# Editing a minibinder against an NTP transferase domain-containing protein

A phenylalanine on a surface strand, next to a tryptophan and flanked by loops, marks this site on an NTP transferase domain-containing protein from Gammaproteobacteria. A 66-residue minibinder faces it with two helices. All structures and binding outcomes here are computed, not measured.

Target sequence: MSNDVVALVLAAGASRRFGDADKRVAALPDGRTLLAASLENLRMGFRDVRVVIGATDVPANLNLPPDVPTIRAPNAGDGMGSSIADAFRALSADPSLSGIGAAAICLGDMPWVQLETLNALCEQATEDGITRPIHQGQPGHPVIFGRAYWSQLCSLSGDQGARQLIQKYPAQCWFLTVEDAGVLTDLDYP

Starting binder: QEPTLEEEREIAQQMAAANERNFDRMIEAAEKGGNKKALEKARRQRAKFQKDMRRLLDELAAEEQQ

Structure prediction before any mutation:
Amino acid sequence: MSNDVVALVLAAGASRRFGDADKRVAALPDGRTLLAASLENLRMGFRDVRVVIGATDVPANLNLPPDVPTIRAPNAGDGMGSSIADAFRALSADPSLSGIGAAAICLGDMPWVQLETLNALCEQATEDGITRPIHQGQPGHPVIFGRAYWSQLCSLSGDQGARQLIQKYPAQCWFLTVEDAGVLTDLDYP
Amino acid sequence: QEPTLEEEREIAQQMAAANERNFDRMIEAAEKGGNKKALEKARRQRAKFQKDMRRLLDELAAEEQQ
Repeated sequence: MSNDVVALVLAAGASRRFGDADKRVAALPDGRTLLAASLENLRMGFRDVRVVIGATDVPANLNLPPDVPTIRAPNAGDGMGSSIADAFRALSADPSLSGIGAAAICLGDMPWVQLETLNALCEQATEDGITRPIHQGQPGHPVIFGRAYWSQLCSLSGDQGARQLIQKYPAQCWFLTVEDAGVLTDLDYP
Repeated sequence: QEPTLEEEREIAQQMAAANERNFDRMIEAAEKGGNKKALEKARRQRAKFQKDMRRLLDELAAEEQQ
């Protein structure tokens, strides 16, 4: 149906600020680890998924499968906005994506978003809109940005995520109402 | 450059209005096409959206009082 959406899994940055533990490999009750489980779930709904990692990250140490594409975010140390900008520069420079109309920003710590939600978000996505799920009055993730916004995403910096961009275009922000708490659920291990 | 809670509420209201206009177009198209299933689906989706947006707006208003 809609394979016109490339997914970015944000996995570079402040996940390590709780001591020596790396949140990305935190164990889940089912025996999987957090980032790998989030990726596995997202690959059921997106055909093209890329994991955004820091300059020195080793994918095998993150339990990532060897076949998953990664994007290095050399400026991830400057904050979430800089990590997103690095990722969108890589997407924008990739000629294999010239026909792709939208990109999803996915968090690397949300392994329970339902397949039906992912499919519906992709179906609603447009090249000139911003599509976001809402559950019980709370906006969630993934957020899908039409290609029209990619150049502005490349200009993000510092610690701010894409929220400023979403707030600039309220007339182009489309909510998808879902019965899926997974769009709001993340793990925050100490 | 974080918006105030009042500004956040105003932005959410603008988003709600845009989504309502989109539902108006969907319902009108389903009515003109005689597609009863699409019409009922669009009306149900609009009602769910209105409930979620009311909840969001109410929560933002309550936070402004704190």

The starting binder is the first running best. Every edit is to the binder, and residues numbered above 66 belong to the target.

## E2K, I11V, Q14Y and D52N

Glu2 grazes target Arg163, Ile11 meets Gln167 and Pro170, and Gln14 touches Pro170. Asp52, on helix 2, rests against Ile134 and hydrogen-bonds to the backbone of Gln136 and Gly137. Do these edits make the association less stable?

Yes, the predicted association is far less stable. No reliable pose emerges, and this step cannot separate the edits' effects.

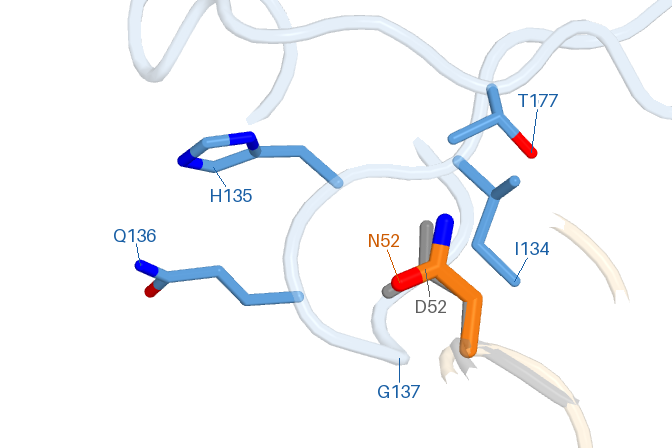
D52N overlaid on the earlier pose near target Gln136 and Gly137, with the old side chain gray, the new one orange and target residues blue. These views use one predicted model apiece and draw its polar contacts as dashes; the text goes by what most predictions agree on, which may be fewer bonds.

## D52N

Asp52 holds the backbone of the target's Gln136–Gly137 loop. Does D52N alone compromise recognition?

Yes, predicted recognition is severely compromised, leaving no dependable pose. Asparagine is similar in size but neutral, which suggests that the loop's backbone needs a charged hydrogen-bond acceptor.

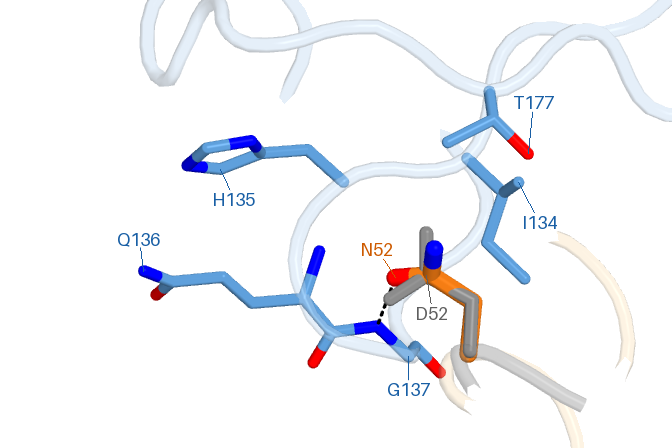
D52N beside target Ile134, Gln136 and Gly137.

## D52Y

Asp52 also fits against target Ile134. What's the verdict on D52Y?

Unfavourable, with much weaker predicted binding. The binder cannot be confidently placed, plausibly because tyrosine both removes the carboxylate and crowds the loop.

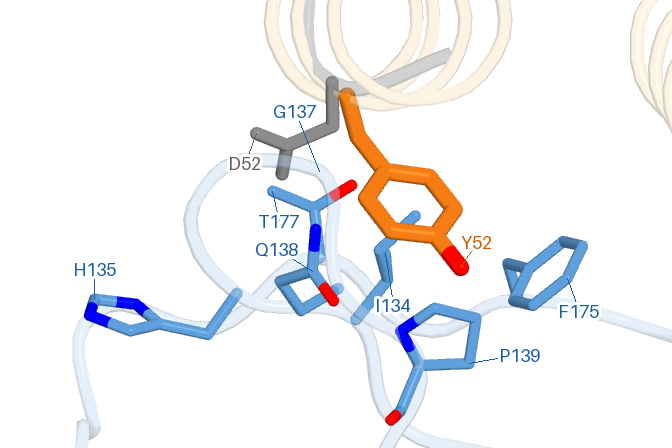
D52Y overlaid on the earlier pose near target Ile134, Gly137 and Phe175.

## P3Q, M15F, N19D and N22S

Pro3 brushes target Gln167, and Asn22 brushes Trp174. On helix 1, Met15 nestles among Ile166, Pro170, Cys173 and Phe175, while Asn19 hydrogen-bonds to the backbone of Cys173 and Phe175. Does this variant gain or lose affinity?

It loses a great deal of predicted affinity, and its pose is uncertain. Aspartate cannot donate hydrogen bonds as asparagine does, and rigid phenylalanine may not fit methionine's space, but neither edit is tested alone.

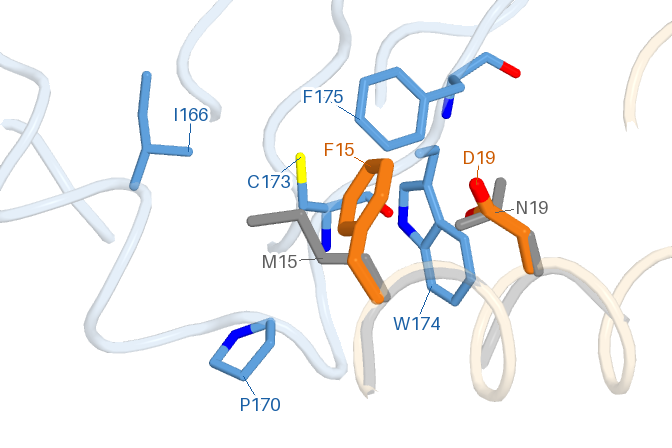
M15F and N19D overlaid on the earlier pose near target Pro170, Cys173 and Phe175.

## E8Q

Glu8, early in helix 1, forms a salt bridge with target Arg163. Would E8Q leave the binder binding any differently from the running best?

Yes, far more weakly in the prediction. Gln8 only grazes Gln167, so this design probably depends on the charge pair.

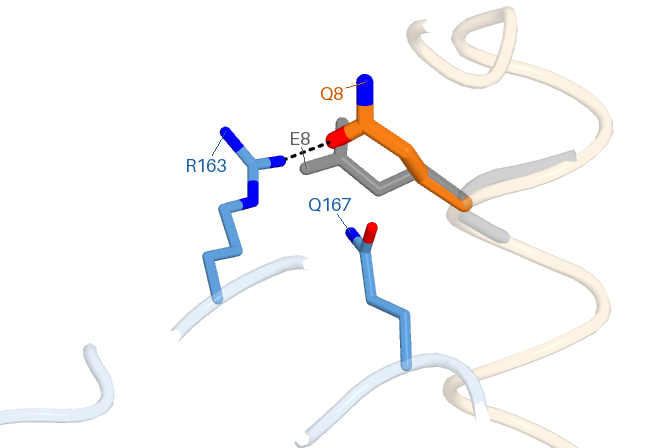
E8Q near target Arg163 and Gln167.

## I11L, M15L, K48H and M53K

Ile11 and Met15 flank target Pro170, while on helix 2 Lys48 touches Thr177 and Met53 covers Phe175. Would this variant bind less well than the running best?

Yes, it is predicted to bind far less well, with no settled pose. Placing lysine's charge against Phe175 is one possible cause.

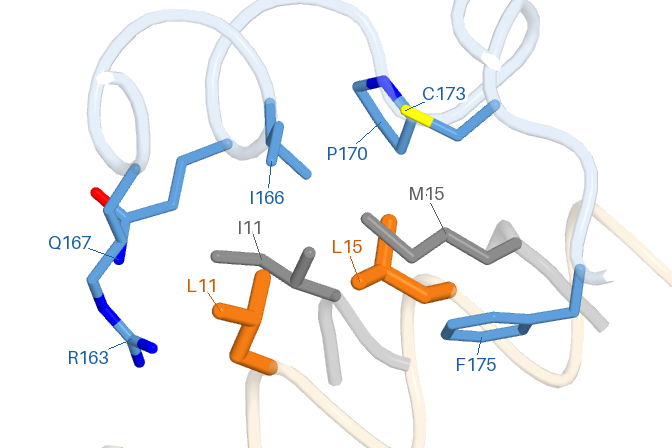
M15L and I11L near target Ile166, Gln167, Pro170 and Phe175.

## E8F, F49Y, L56V and E59V

Glu8 pairs with target Arg163. Along helix 2, Phe49 meets Phe175, Leu56 meets Pro139, and Glu59 hydrogen-bonds to Gln138. Do these edits destabilize the association?

Yes, the modelled association becomes much less stable. No trustworthy contacts are available, though removing the salt bridge may contribute, as with E8Q.

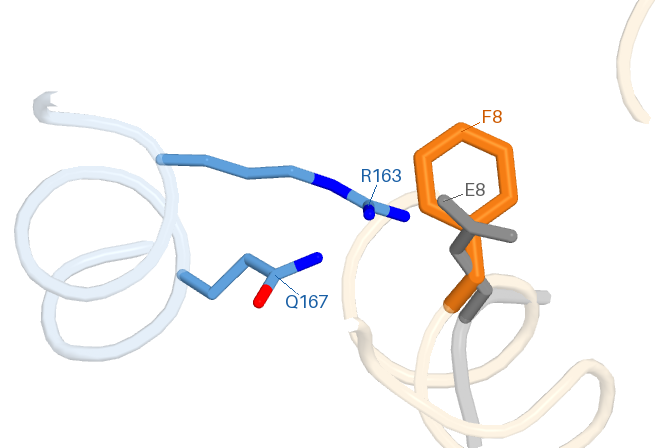
E8F overlaid on the earlier pose near target Arg163 and Gln167.

## E59M

Glu59, late in helix 2, hydrogen-bonds to target Gln138. Does E59M compromise recognition?

No, predicted recognition is essentially unaffected, and the edit is not kept. Met59 only skims Gly137 and Gln138, so the hydrogen bond seems to be worth little.

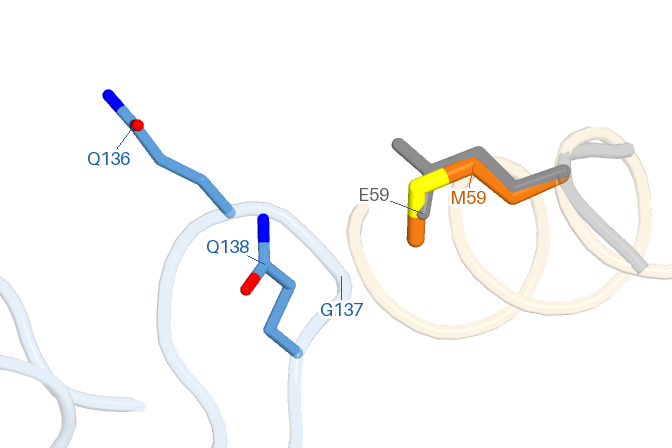
E59M beside target Gly137 and Gln138.

## E2W, N19Q, K48T and F49W

Glu2 lightly touches target Arg163, Asn19 bonds to the strand backbone, and Lys48 and Phe49 lie against Thr177 and Phe175 respectively. What's the verdict on these edits?

Unfavourable: predicted binding falls sharply, and the pose is unresolved. The longer Gln19 could misplace its amide, or Trp49 could be too bulky.

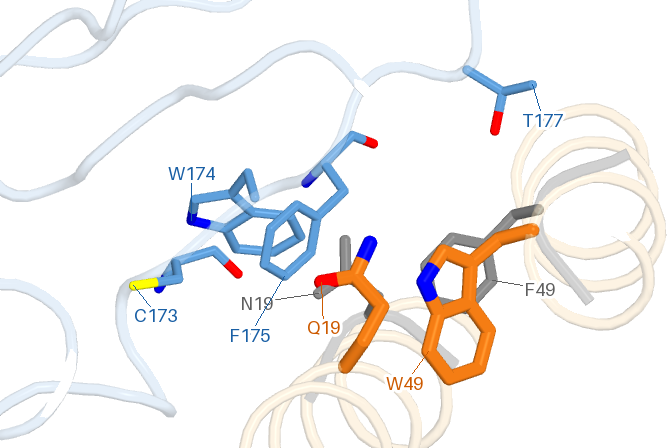
N19Q and F49W near target Cys173, Trp174 and Phe175.

## K48G

The side chain of Lys48 leans on target Thr177. Does the K48G variant gain or lose affinity?

It gains predicted affinity and becomes the running best. Gly48 hydrogen-bonds to Thr177 through its backbone. Glycine usually costs helix stability, but here it may let the helix approach the strand more closely.

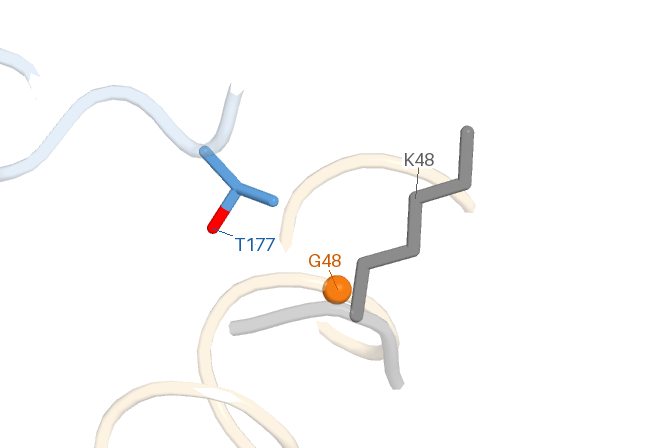
K48G beside target Thr177.

## Q1R, E8R, F49G and E59L

In the new running best, Gln1 grazes target Gln164 and Glu8 merely brushes Gln167. Phe49 touches Phe175 and bonds through its backbone to Thr177, while Glu59 bonds to Gln138. Would this variant bind any differently?

Yes, it is expected to bind more weakly. Arg1 has no steady partner, Arg8 bonds to Pro190's backbone, and Leu59 meets Tyr189. Binder Gln45 gains contacts with Leu176 and Thr177, while Ala18 leaves Trp174. Gly49 keeps the backbone bond but uncovers Phe175, a loss that may outweigh the additions.

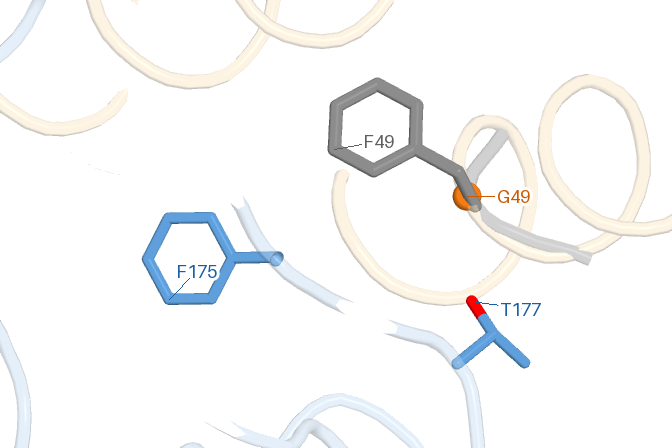
F49G near target Phe175 and Thr177.

## E8Q, N22R, F49I and R55I

Glu8 brushes target Gln167, Asn22 rests on Trp174, Phe49 contacts Phe175 and Thr177, and Arg55 lies along Gln136 and Gly137. Would this variant bind less well?

No, it is predicted to bind better, and all four edits join K48G in the running best. The new residues keep those partners, except that Ile49 lacks the backbone bond to Thr177. Binder Asn19 adds packing against Phe175, Gln45 meets Leu176 and bonds to Thr177's backbone, and Leu56 leaves Pro139.

A closer fit along the strand may explain the gain, though no single edit can be credited. E8Q is probably tolerated now because the salt bridge is already absent.

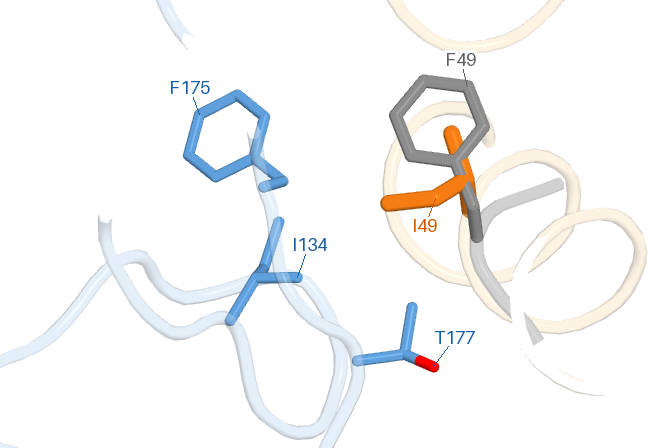
F49I near target Ile134, Phe175 and Thr177.

## E59R

Glu59 now has no consistent target contact. Does E59R make the association less stable?

No, computed stability is about the same, and Glu59 stays. Arg59 hydrogen-bonds to the backbone of target Gly137, again suggesting that bonds from this position add little.

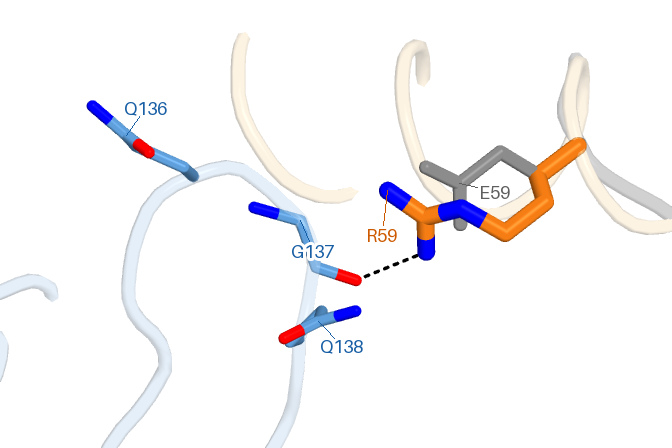
E59R beside target Gln136, Gly137 and Gln138.

## R22D, R44Q, I49T and L56A

Arg22 lies on target Trp174 and Ile49 on Phe175, while Arg44 skims Thr177 and Leu56 skims Gly137. Do these edits compromise recognition?

Yes, modelled recognition suffers badly, and no convincing pose remains. Short, polar aspartate and threonine probably cover the two aromatic rings poorly.

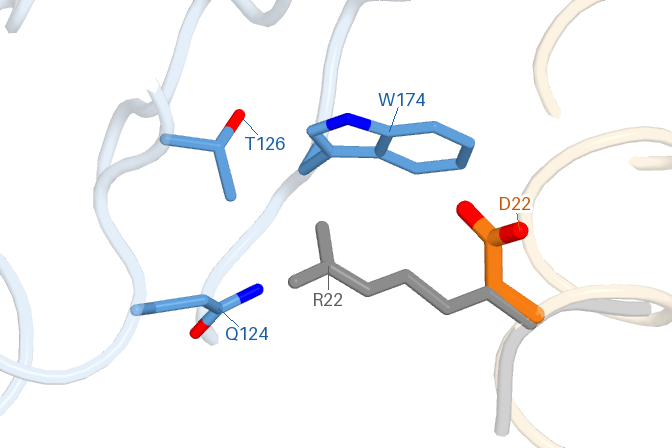
R22D overlaid on the earlier pose near target Gln124, Thr126 and Trp174.

## D52S

Asp52 still touches target Ile134 and bonds to the backbone of Gln136 and Gly137. What's the verdict on D52S?

Unfavourable, with far weaker predicted binding. Ser52 keeps the Ile134 contact and the Gly137 bond but loses Gln136, and binder Gln45 slips off Leu176. A neutral hydroxyl apparently cannot replace the carboxylate.

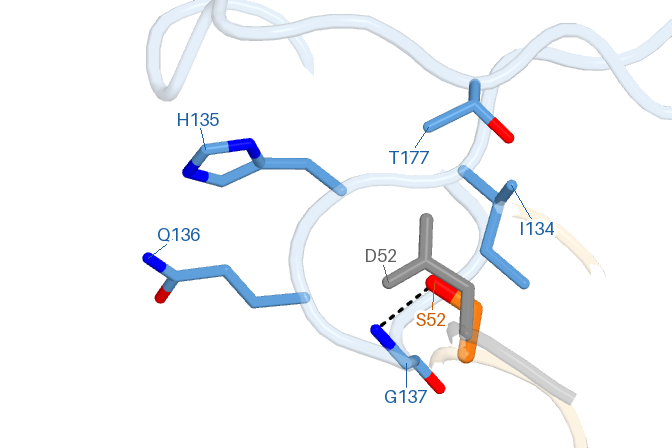
D52S beside target Ile134, Gln136 and Gly137.

## Q1L, A18S, I49Y and I55E

Gln1 grazes target Gln164, Ala18 sits against Ala171 and Trp174, Ile49 meets Phe175, and Ile55 lines Gln136 and Gly137. Does this variant gain or lose affinity?

Its predicted affinity drops steeply. Leu1 makes no lasting contact, Ser18 bonds to Ala171's backbone but leaves Trp174, and Glu55 scarcely reaches the loop. Tyr49 keeps Phe175 and adds a backbone bond to Thr177. Although binder Met26 reaches Trp174, Asn19 and Gln45 lose packing along the strand, which the new bonds seemingly cannot offset.

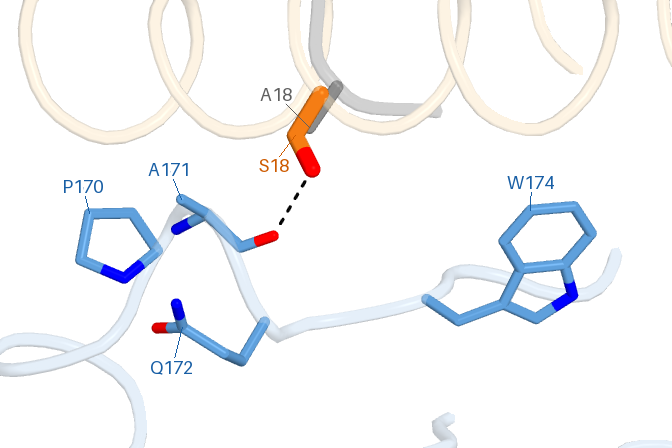
A18S near target Ala171 and Trp174.

## A18L, R22K, D52P and I55L

Ala18 and Arg22 touch target Trp174, while Asp52 and Ile55 engage Gln136 and Gly137. Would this variant bind any differently from the running best?

Yes, it is predicted to bind much more weakly, with no reliable placement. D52P is a likely contributor, since proline removes the carboxylate and tends to disrupt helices.

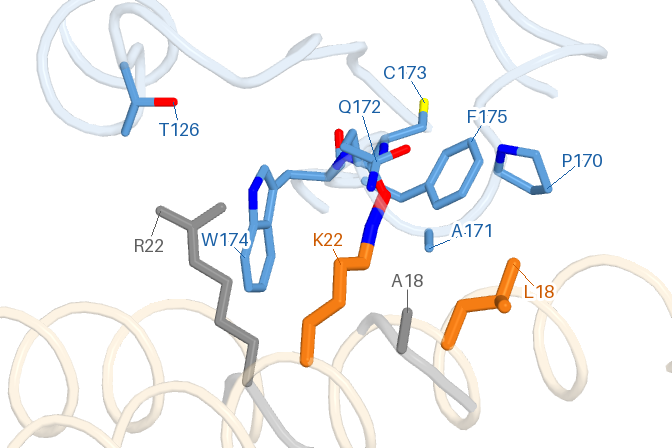
R22K and A18L near target Ala171 and Trp174.

## The final design and what the target wants

The best design overall carries E8Q, N22R, K48G, F49I and R55I. Its interface is confidently modelled, and it is predicted to bind better than the start.

Final binder: QEPTLEEQREIAQQMAAANERRFDRMIEAAEKGGNKKALEKARRQRAGIQKDMRILLDELAAEEQQ

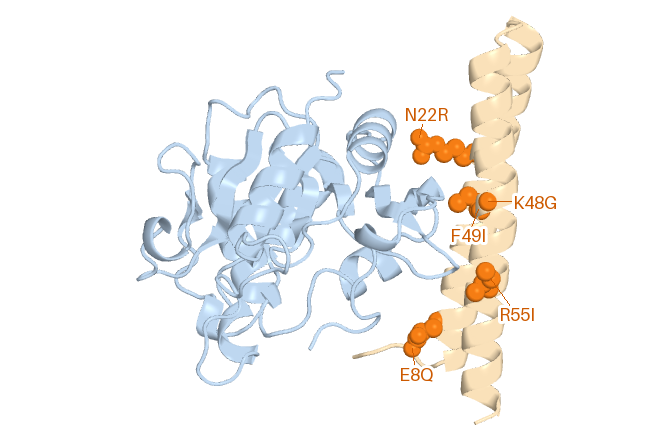
The final complex, with the target pale blue, the binder pale orange and side chains that differ from the start as orange spheres.

The predictions most clearly favour aspartate at binder position 52, bonding to the backbone of target Gln136 and Gly137. Asparagine, tyrosine and serine each fare far worse. Glycine is favoured over lysine at 48, opposite Thr177.

With less certainty, because the evidence comes from contacts and combined edits, they favour nonpolar Met15, Ile49 and Met53 around target Phe175, and the amides of Asn19 and Gln45 bonding to the strand backbone. Small Ala18 and long Arg22 cover Trp174, while Ile55 lines the loop.

Position 59 tolerates both substitutions tested alone, and a negative charge at 8 appears to matter only while it pairs with Arg163. The predictions argue against replacing Asp52, uncovering the two aromatic rings, or trading central packing for peripheral hydrogen bonds.